# Reading a nanobody interface on a VapC family toxin

The target is a type II toxin-antitoxin system VapC family toxin from a Chloroflexota bacterium.

Target sequence: MKRVVLDATGLISWFGPGGGRNRLRTEYEQGLLTVVAHRQLTESVLATLAASGTWERDRLIRVASELDRLDFELHEPPIAEVAGWIARGLTADQARSAALASSMDLSLVTADPDVLSQAGTVAGSS

Starting nanobody, numbered sequentially along the chain: QVQLQESGGGLVQAGGSLRLSCAASGNKPLLDYMGWYRQAPGKEREFVAAIRRNGTTSYADSVKGRFTISRDNAKNTVYLQMNSLKPEDTAVYYCASFFGLYWGQGTQVTVSS

Computed backbone of the complex, before any changes:
């Protein structure tokens, strides 16, 4: 079973116009891979969407319902590794995802060029 | 609200070059991340390249070294320079913003052998 870490920006792409055609999402829904994430990923996605300033309450609640149905493998990353990634310039949320990837020897799927630039040893594009 | 308008697609011979443009408008935070995706007939959408307002870039492995993404922040325009084109680059190319949440209508790129 293939396993990948997915961060908030990688998951946000699932809700765009081509979201149902996203390869990672398709493989996940078909049972071909397991998505690994930190325990606060759902809140990070909602916070990112809400920060855009253009999302109605009903739309955010519908996304939250979709997120609640996801069956991701949730882990708490080692705090020392999170701190190391923060020191390299990642935000706390990005660092949690990078720390999971490095500590579990898994690839990190992200849509954020900053993460790809600073965590390129573990990160791949989505 | 975001509006994305792609241009520059067309027919080109293998080995040739093409430059795509994406004119963007909308709330500034929604335009910080800009990127290109592509979709060939019968295939799933795939990431091509992305760029932040600060200039940080990323590329899919399949295009690295051949494609260059750039942006003009004064014009809110993002470009994709595509060199050494191959038939497998044939697809509709979509401009996207905000990590792929917003999309343009796409522009067709066809690479003949």

Every structure and every effect on binding described here comes from computational prediction, and none from measurement.

## The CDR loops and their neighbors

The first variant changes the binder's Asn27→Asp in CDR1, where the asparagine only grazes target Ser52 and Thr54. It scores level with the starting design, which stays as the parent, the design on which new changes are made. Asp27 just brushes target Ser52, so the added charge probably has little to act on.

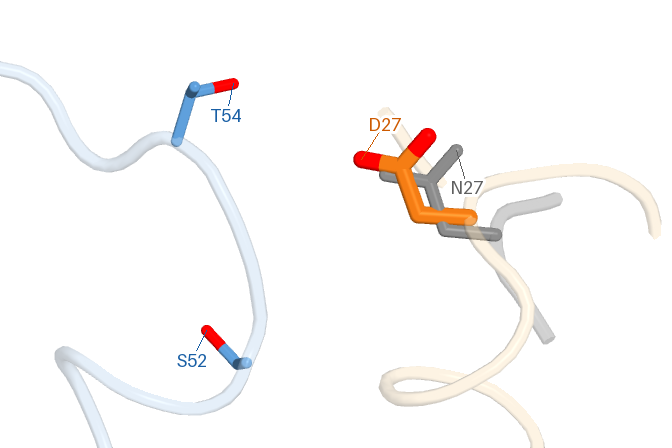
Asn27→Asp near target Ser52 and Thr54, with the old side chain gray, the new one orange and target residues blue. Only one of the repeated predictions is pictured each time, with dashes for its possible hydrogen bonds; the discussion ignores those that don't recur across predictions.

In CDR2, Ile51→Phe replaces a residue that has only faint contact with target Pro113. The variant scores far below the parent and is set aside. No reliable binding pose emerges. Such a faint contact cannot explain the loss, though the larger ring may disturb the nanobody's own packing.

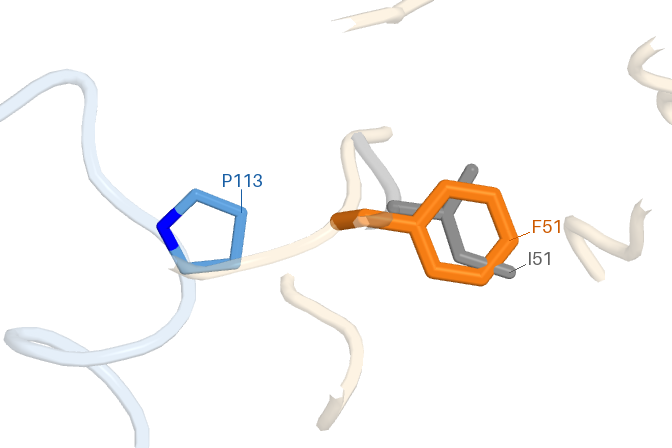
Ile51→Phe near target Pro113, with the variant laid onto the parent's pose.

Thr56→Lys and Phe98→Thr come together. The CDR2 threonine rests on target Pro113 and hydrogen-bonds to Asp114, while the CDR3 phenylalanine lies against target Thr48 and Ser52. Predicted binding is weaker, and the parent stays. Lys56 forms a salt bridge with target Asp114, but Thr98 merely skims Ile12. Lost packing may outweigh the new ion pair, although the two effects cannot be separated.

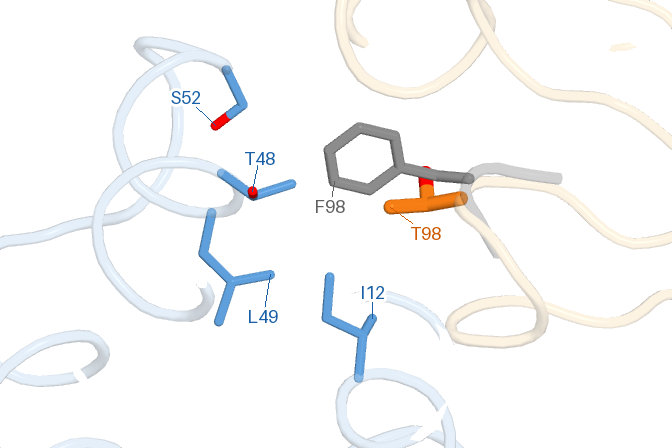
Phe98→Thr among target Ile12, Thr48, Leu49 and Ser52.

Leu30→Glu puts a charge in CDR1 where the leucine leans on target Ser52. This variant scores above the parent and takes its place. Glu30 keeps that contact and hydrogen-bonds to target Ser52, Thr54 and Trp55, while binder Asn27 gains a hydrogen bond to the Ser52 backbone. The patch offers hydrogen-bond donors, which a carboxylate can use and a leucine cannot, and this likely explains the gain.

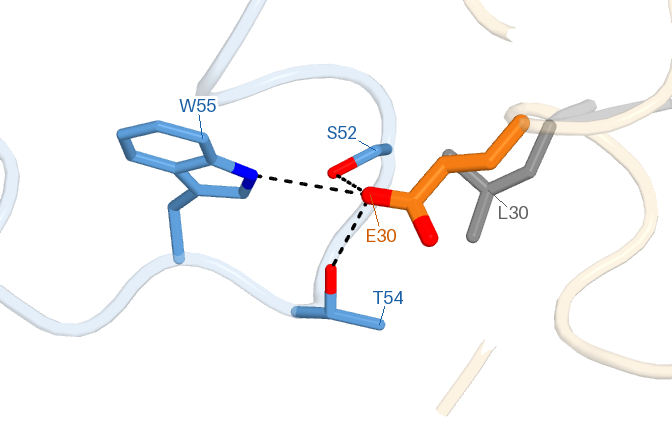
Leu30→Glu beside target Ser52, Thr54 and Trp55.

The next variant pairs Arg52→Tyr in CDR2 with Gly100→Arg in CDR3. Binder Arg52 sits against target Pro113 and forms a salt bridge with Asp114, whereas Gly100 hardly reaches target Ser13. Predicted binding is much weaker, so neither change is kept. The model finds no convincing pose. A long side chain may not fit where the glycine was, but this pair alone cannot assign blame.

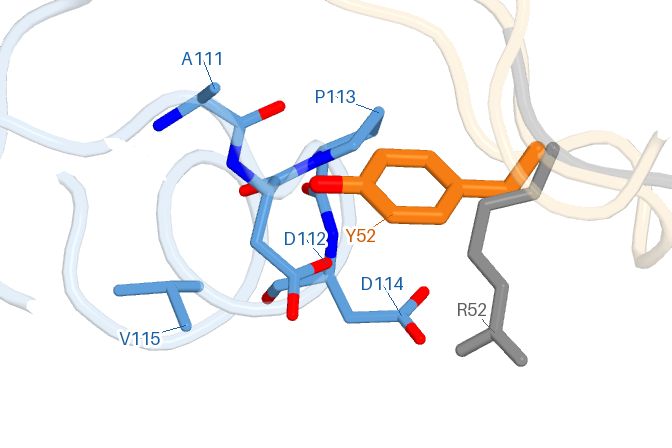
Arg52→Tyr beside target Ala111 through Val115, with the variant laid onto the parent's pose.

## The Pro113 region and the Trp55 patch

Ser58→Gly removes a CDR2 side chain that touches target Pro113 and Leu116. Alongside it, Leu101→Ile reshapes a CDR3 residue nestled against target Ile12, Phe15, Gly16 and Trp55. The pair scores above the parent, and both changes carry forward.

Gly58 makes little contact, and Ile101 retains target Ile12, Phe15 and Trp55. Binder Phe47 now reaches target Leu116 and binder Phe98 reaches Trp55, while binder Phe99 leaves Ala111 and Asp112. The nonpolar surfaces may be settling together more closely, but neither change can take the credit alone.

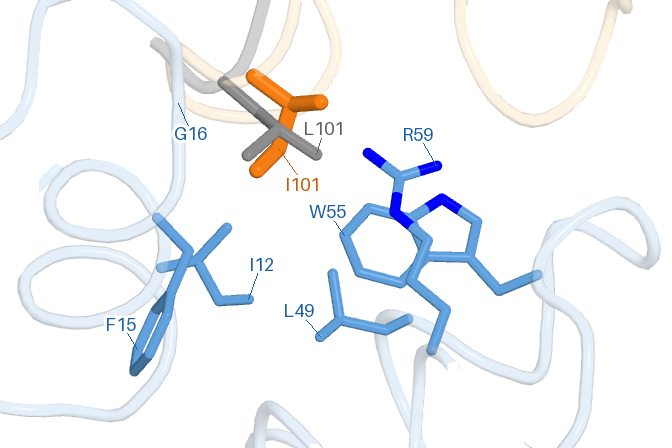
Leu101→Ile among target Ile12, Phe15, Gly16, Leu49, Trp55 and Arg59.

Tyr33→Trp enlarges a CDR1 ring that lies on target Ala111 and Pro113. Predicted binding is stronger, making this variant the new parent. Trp33 keeps both contacts and adds a hydrogen bond to the backbone of target Ala111, which binder Phe47 now also touches. The indole seems to suit this spot by combining a broad nonpolar face with a well-placed NH donor.

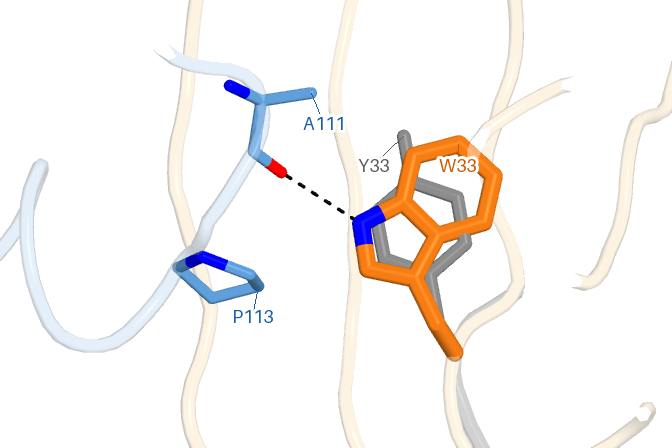
Tyr33→Trp against target Ala111 and Pro113.

Gly58→Arg adds a long, charged side chain where the glycine barely meets target Pro113 and Leu116. The result scores far below the parent and is dropped. Arg58 contacts target Pro113, Asp114 and Ser117 and makes a salt bridge with Asp114, but the whole binder shifts. Its Trp33 and Phe47 lose target Ala111, hydrogen bond included, as its Phe99 moves onto Ala111, Asp112 and Pro113. A new salt bridge is apparently poor compensation for displacing the existing fit.

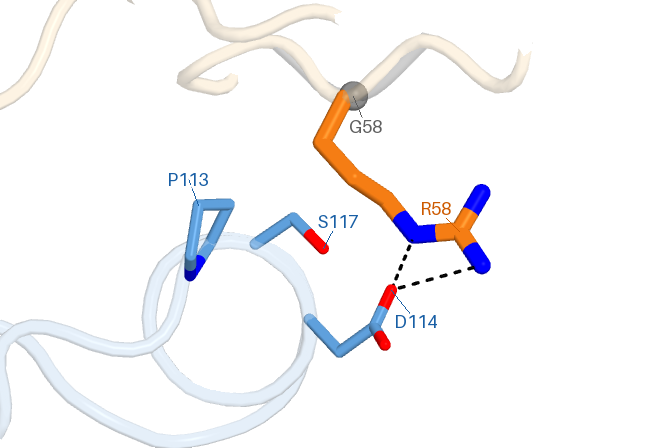
Gly58→Arg near target Pro113, Asp114 and Ser117, with the parent laid onto the variant's pose.

Tyr59→Phe and Gly100→Asn alter two residues with marginal contacts, the tyrosine to target Leu116 and the glycine to target Ser13 and Gly16. Predicted binding is much weaker, and the parent stands. The pose moves: Phe59 brushes target Ser117, Asn100 lands on Ala111, and binder Trp33 loses its hold on that alanine. Both replacements of Gly100 accompany large losses, suggesting that the loop needs glycine's size or flexibility, though neither was made alone.

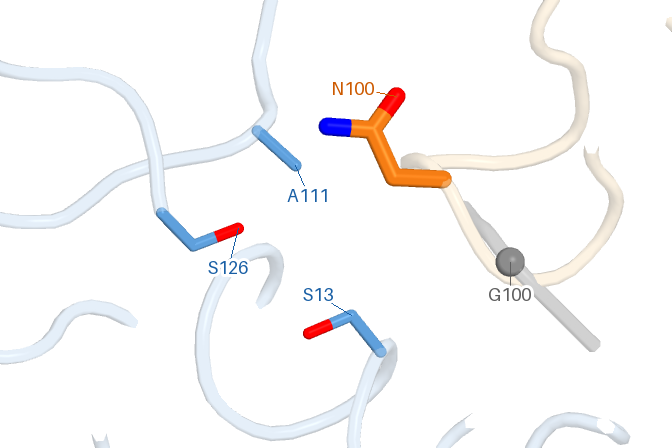
Gly100→Asn with target Ser13, Ala111 and Ser126.

## The aspartates and the CDR3 surface

Arg52→Tyr returns, now with Tyr102→Asp. In this parent, binder Arg52 forms salt bridges with target Asp112 and Asp114 and touches Pro113, while Tyr102 in CDR3 only skirts target Trp55 and Arg59. The variant scores about the same, so the parent is retained.

Tyr52 hydrogen-bonds to target Asp112 and lies along Asp112, Pro113 and Asp114, and Asp102 finds no lasting partner. Binder Arg45 gains a backbone hydrogen bond with target Arg21, while binder Trp33 loses packing on Ala111. A positive charge at position 52 thus appears dispensable here. That casts more suspicion on Gly100→Arg in the earlier pairing, although the parent was different then.

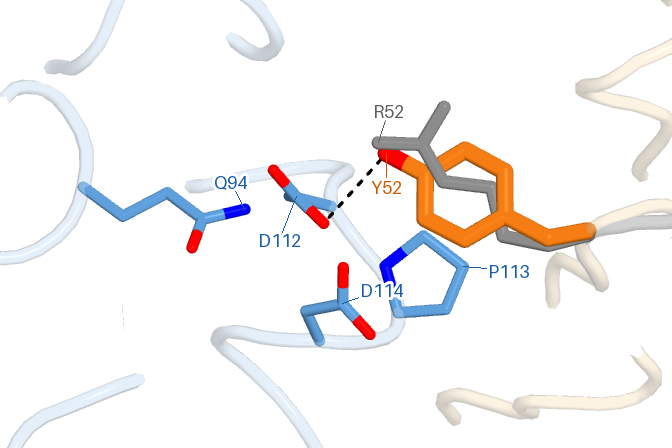
Arg52→Tyr near target Gln94, Asp112, Pro113 and Asp114.

Arg52→Asn shortens the same aspartate-pairing residue, and Phe98→Thr removes a ring that now covers target Leu49, Ser52 and Trp55. Together they score far below the parent and are discarded. No dependable pose is found. Shrinking side chains at two separate patches plausibly loosens both, with the share of each unknown.

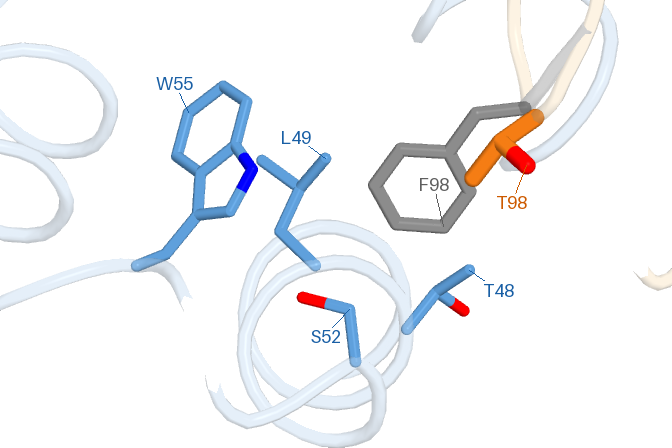
Phe98→Thr near target Thr48, Leu49, Ser52 and Trp55, with the variant laid onto the parent's pose.

Ile101→Val trims one carbon from a side chain that touches target Ile12, Phe15, Leu49 and Trp55. Predicted binding is weaker, so isoleucine stays. Val101 reaches only target Ile12 and Gly16. The binder also loses its Arg52 salt bridge to Asp114, its Phe99 backbone hydrogen bond to Ser13 and its Trp103 contact with Pro17. Valine is probably too short to fill this hydrophobic patch and steady the surrounding contacts.

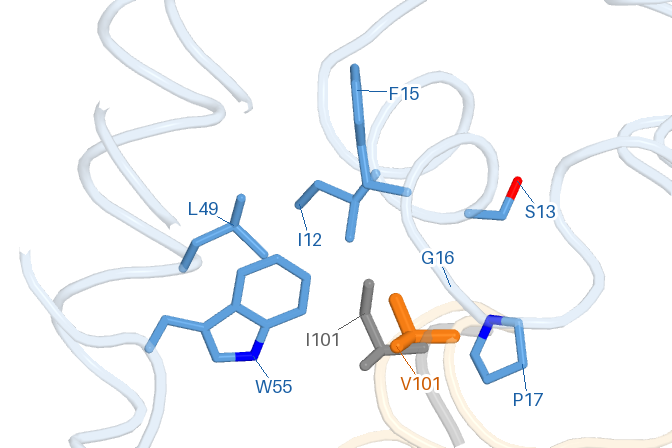
Ile101→Val among target Ile12, Ser13, Phe15, Gly16, Pro17, Leu49 and Trp55.

Ile101→Gly takes that side chain away from the same four target residues altogether. This variant scores far below the parent and is not kept. It has no well-defined pose. The sequence from isoleucine through valine to glycine suggests that nonpolar bulk here anchors CDR3.

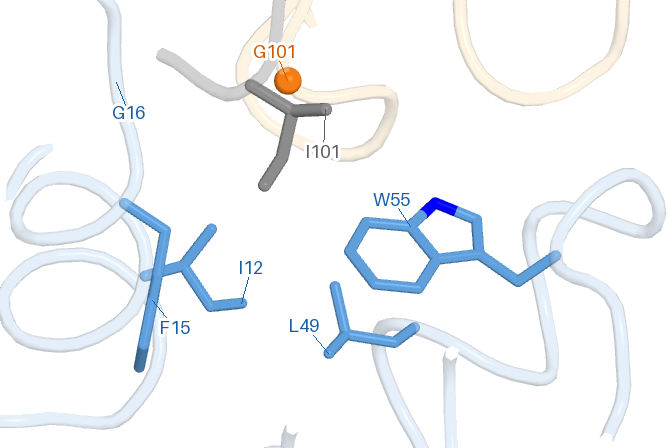
Ile101→Gly near target Ile12, Phe15, Gly16, Leu49 and Trp55, among the residues surrounding this position.

Trp33→Phe is combined with Ile101→Leu, which restores the starting residue. The tryptophan hydrogen-bonds to target Ala111 and covers Ala111 and Pro113, and the isoleucine fills the hydrophobic patch. Predicted binding is much weaker, leaving the parent in place.

Phe33 has no donor and keeps only target Pro113, while Leu101 touches Gly16 instead of Leu49. Binder Phe47 loses target Ala111, Phe98 loses Trp55, and Phe99 loses its hydrogen bond to Ser13. Each change retreats from a feature of an earlier gain, so both may contribute.

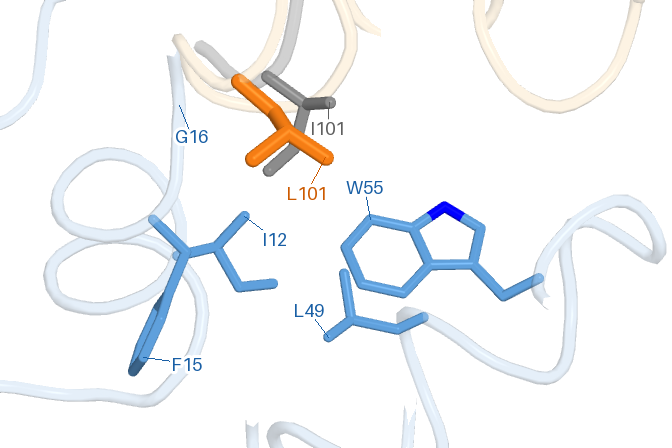
Ile101→Leu among target Ile12, Phe15, Gly16, Leu49 and Trp55.

Phe99→Met replaces a CDR3 residue whose ring rests on target Thr9, Ile12 and Thr48 and whose backbone hydrogen-bonds to Ser13. It scores far below the parent, and phenylalanine remains. Met99 keeps target Thr9 and Ile12 but loses Thr48 and the hydrogen bond, and binder Asn27 leaves target Thr54. Hydrophobicity alone seems insufficient, perhaps because a rigid, flat ring also positions the loop.

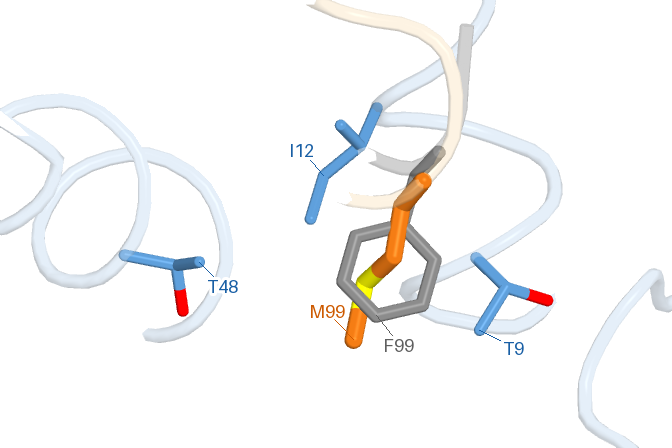
Phe99→Met against target Thr9, Ile12 and Thr48.

## CDR1 and CDR2 at the target surface

Arg52→Lys exchanges the basic group that pairs with target Asp112 and Asp114 beside Pro113. Predicted binding is essentially unchanged, and the parent keeps arginine. Lys52 reproduces both salt bridges and the proline contact, so either long cation appears to serve.

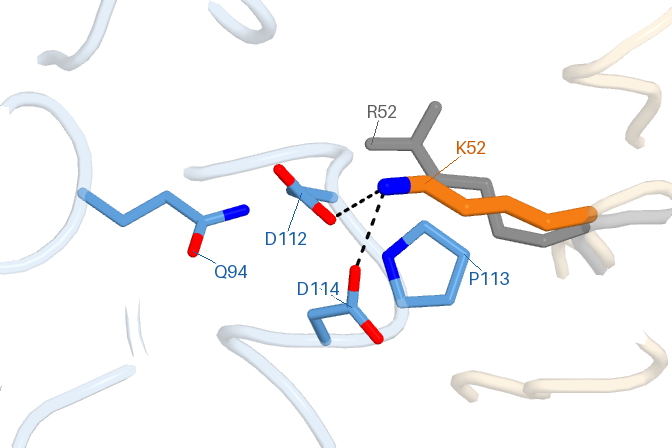
Arg52→Lys near target Gln94, Asp112, Pro113 and Asp114.

Pro29→Trp and Gly58→Met add bulk to two loops. The CDR1 proline sits on target Ser52, and the glycine is just within reach of target Pro113 and Leu116. The variant scores far below the parent and goes no further. The model cannot place it with confidence. Crowding at position 58 would fit the arginine result, but replacing the proline could also distort CDR1.

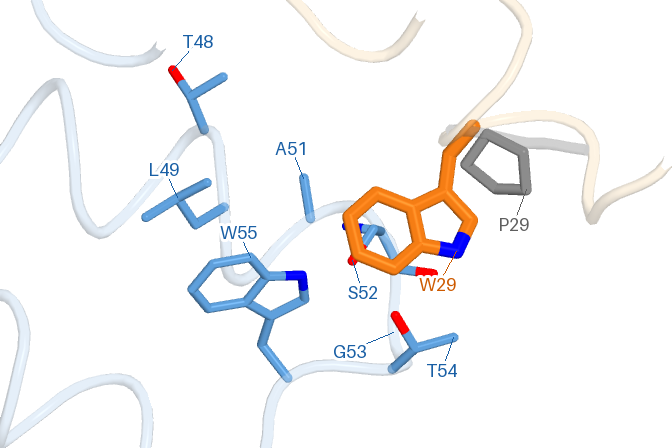
Pro29→Trp near target Thr48, Leu49 and Ala51 through Trp55, with the variant laid onto the parent's pose.

Glu30→Ala and Trp33→Phe both fall in CDR1. The glutamate touches target Ser52 and hydrogen-bonds to Thr54 and Trp55, while the tryptophan hydrogen-bonds to target Ala111 and lies on it and Pro113. With both changes, predicted binding is much weaker, and neither is adopted.

Ala30 scarcely touches target Ser52, and Phe33 keeps the packing without the hydrogen bond. Binder Phe47, Phe99 and Ile101 also lose contacts with target Ala111, Ser13 and Leu49, respectively. Removing polar anchors at two sites is the likely cause, though their individual costs are unresolved.

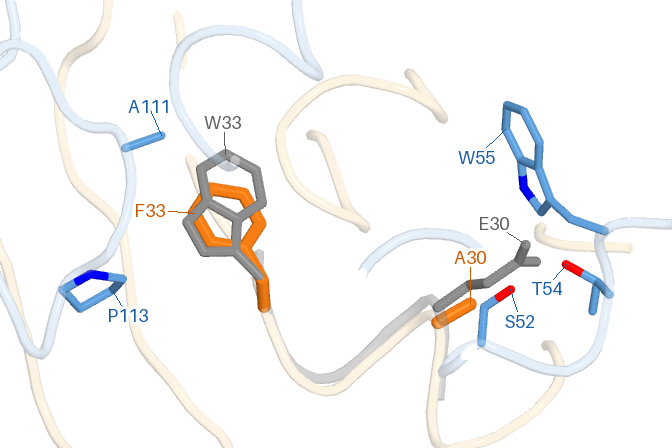
Glu30→Ala and Trp33→Phe with target Ser52, Thr54, Trp55, Ala111 and Pro113.

Arg52→Pro puts a small, rigid residue in place of the one bridging target Asp112 and Asp114. It scores far below the parent, which is kept. Pro52 touches only target Pro113. Binder Thr56 loses target Pro113 and Asp114, and binder Phe99 loses its hydrogen bond to Ser13. Unlike lysine or tyrosine, proline offers the aspartates no donor, and it may also bend CDR2.

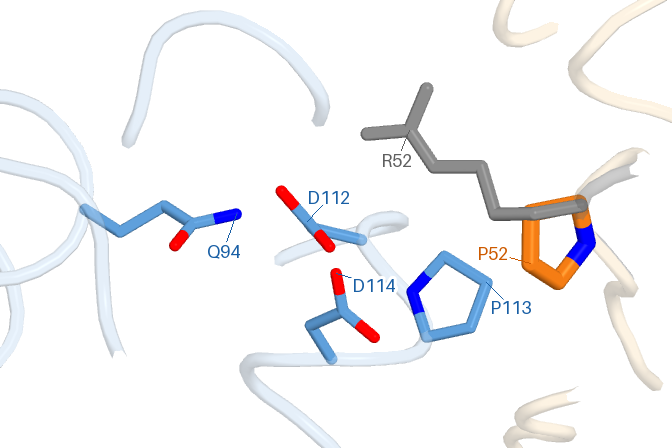
Arg52→Pro near target Gln94, Asp112, Pro113 and Asp114.

## The whole interface

The best design carries Leu30→Glu, Tyr33→Trp, Ser58→Gly and Leu101→Ile. It scores far above the starting nanobody, and its interface is predicted with confidence.

Final sequence: QVQLQESGGGLVQAGGSLRLSCAASGNKPELDWMGWYRQAPGKEREFVAAIRRNGTTGYADSVKGRFTISRDNAKNTVYLQMNSLKPEDTAVYYCASFFGIYWGQGTQVTVSS

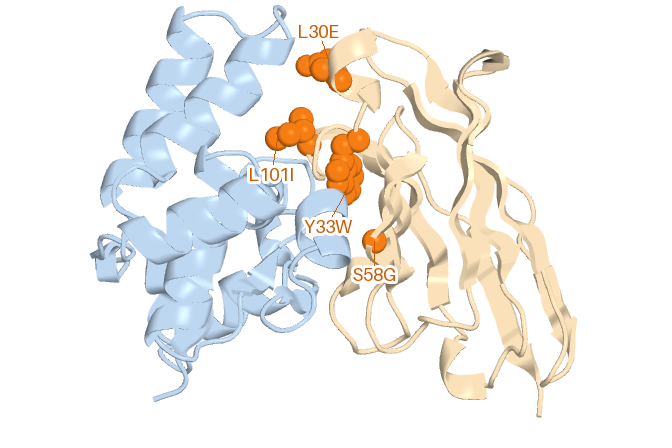
The final complex, with the target pale blue, the binder pale orange and side chains that differ from the start as orange spheres.

On the target's nonpolar surface around Ile12, Phe15, Leu49 and Trp55, the predictions favor a closely fitted CDR3. That means isoleucine at binder position 101 and phenylalanine at 99, and probably an aromatic ring at 98 too. At the neighboring polar patch of target Ser52, Thr54 and Trp55, they favor a hydrogen-bond acceptor, glutamate, at binder position 30.

Around target Ala111 and Pro113, they favor tryptophan at binder position 33, supported by framework Phe47. Target Asp112 and Asp114 appear to want a long side chain with a donor at binder position 52. Arginine and lysine serve equally, and tyrosine is tolerated in one combination.

The predictions argue against bulk at binder positions 51 and 58, proline at 52, smaller side chains at 101 and, less certainly, replacing Gly100. They also give no reason to pursue an extra salt bridge at the expense of existing packing and backbone hydrogen bonds.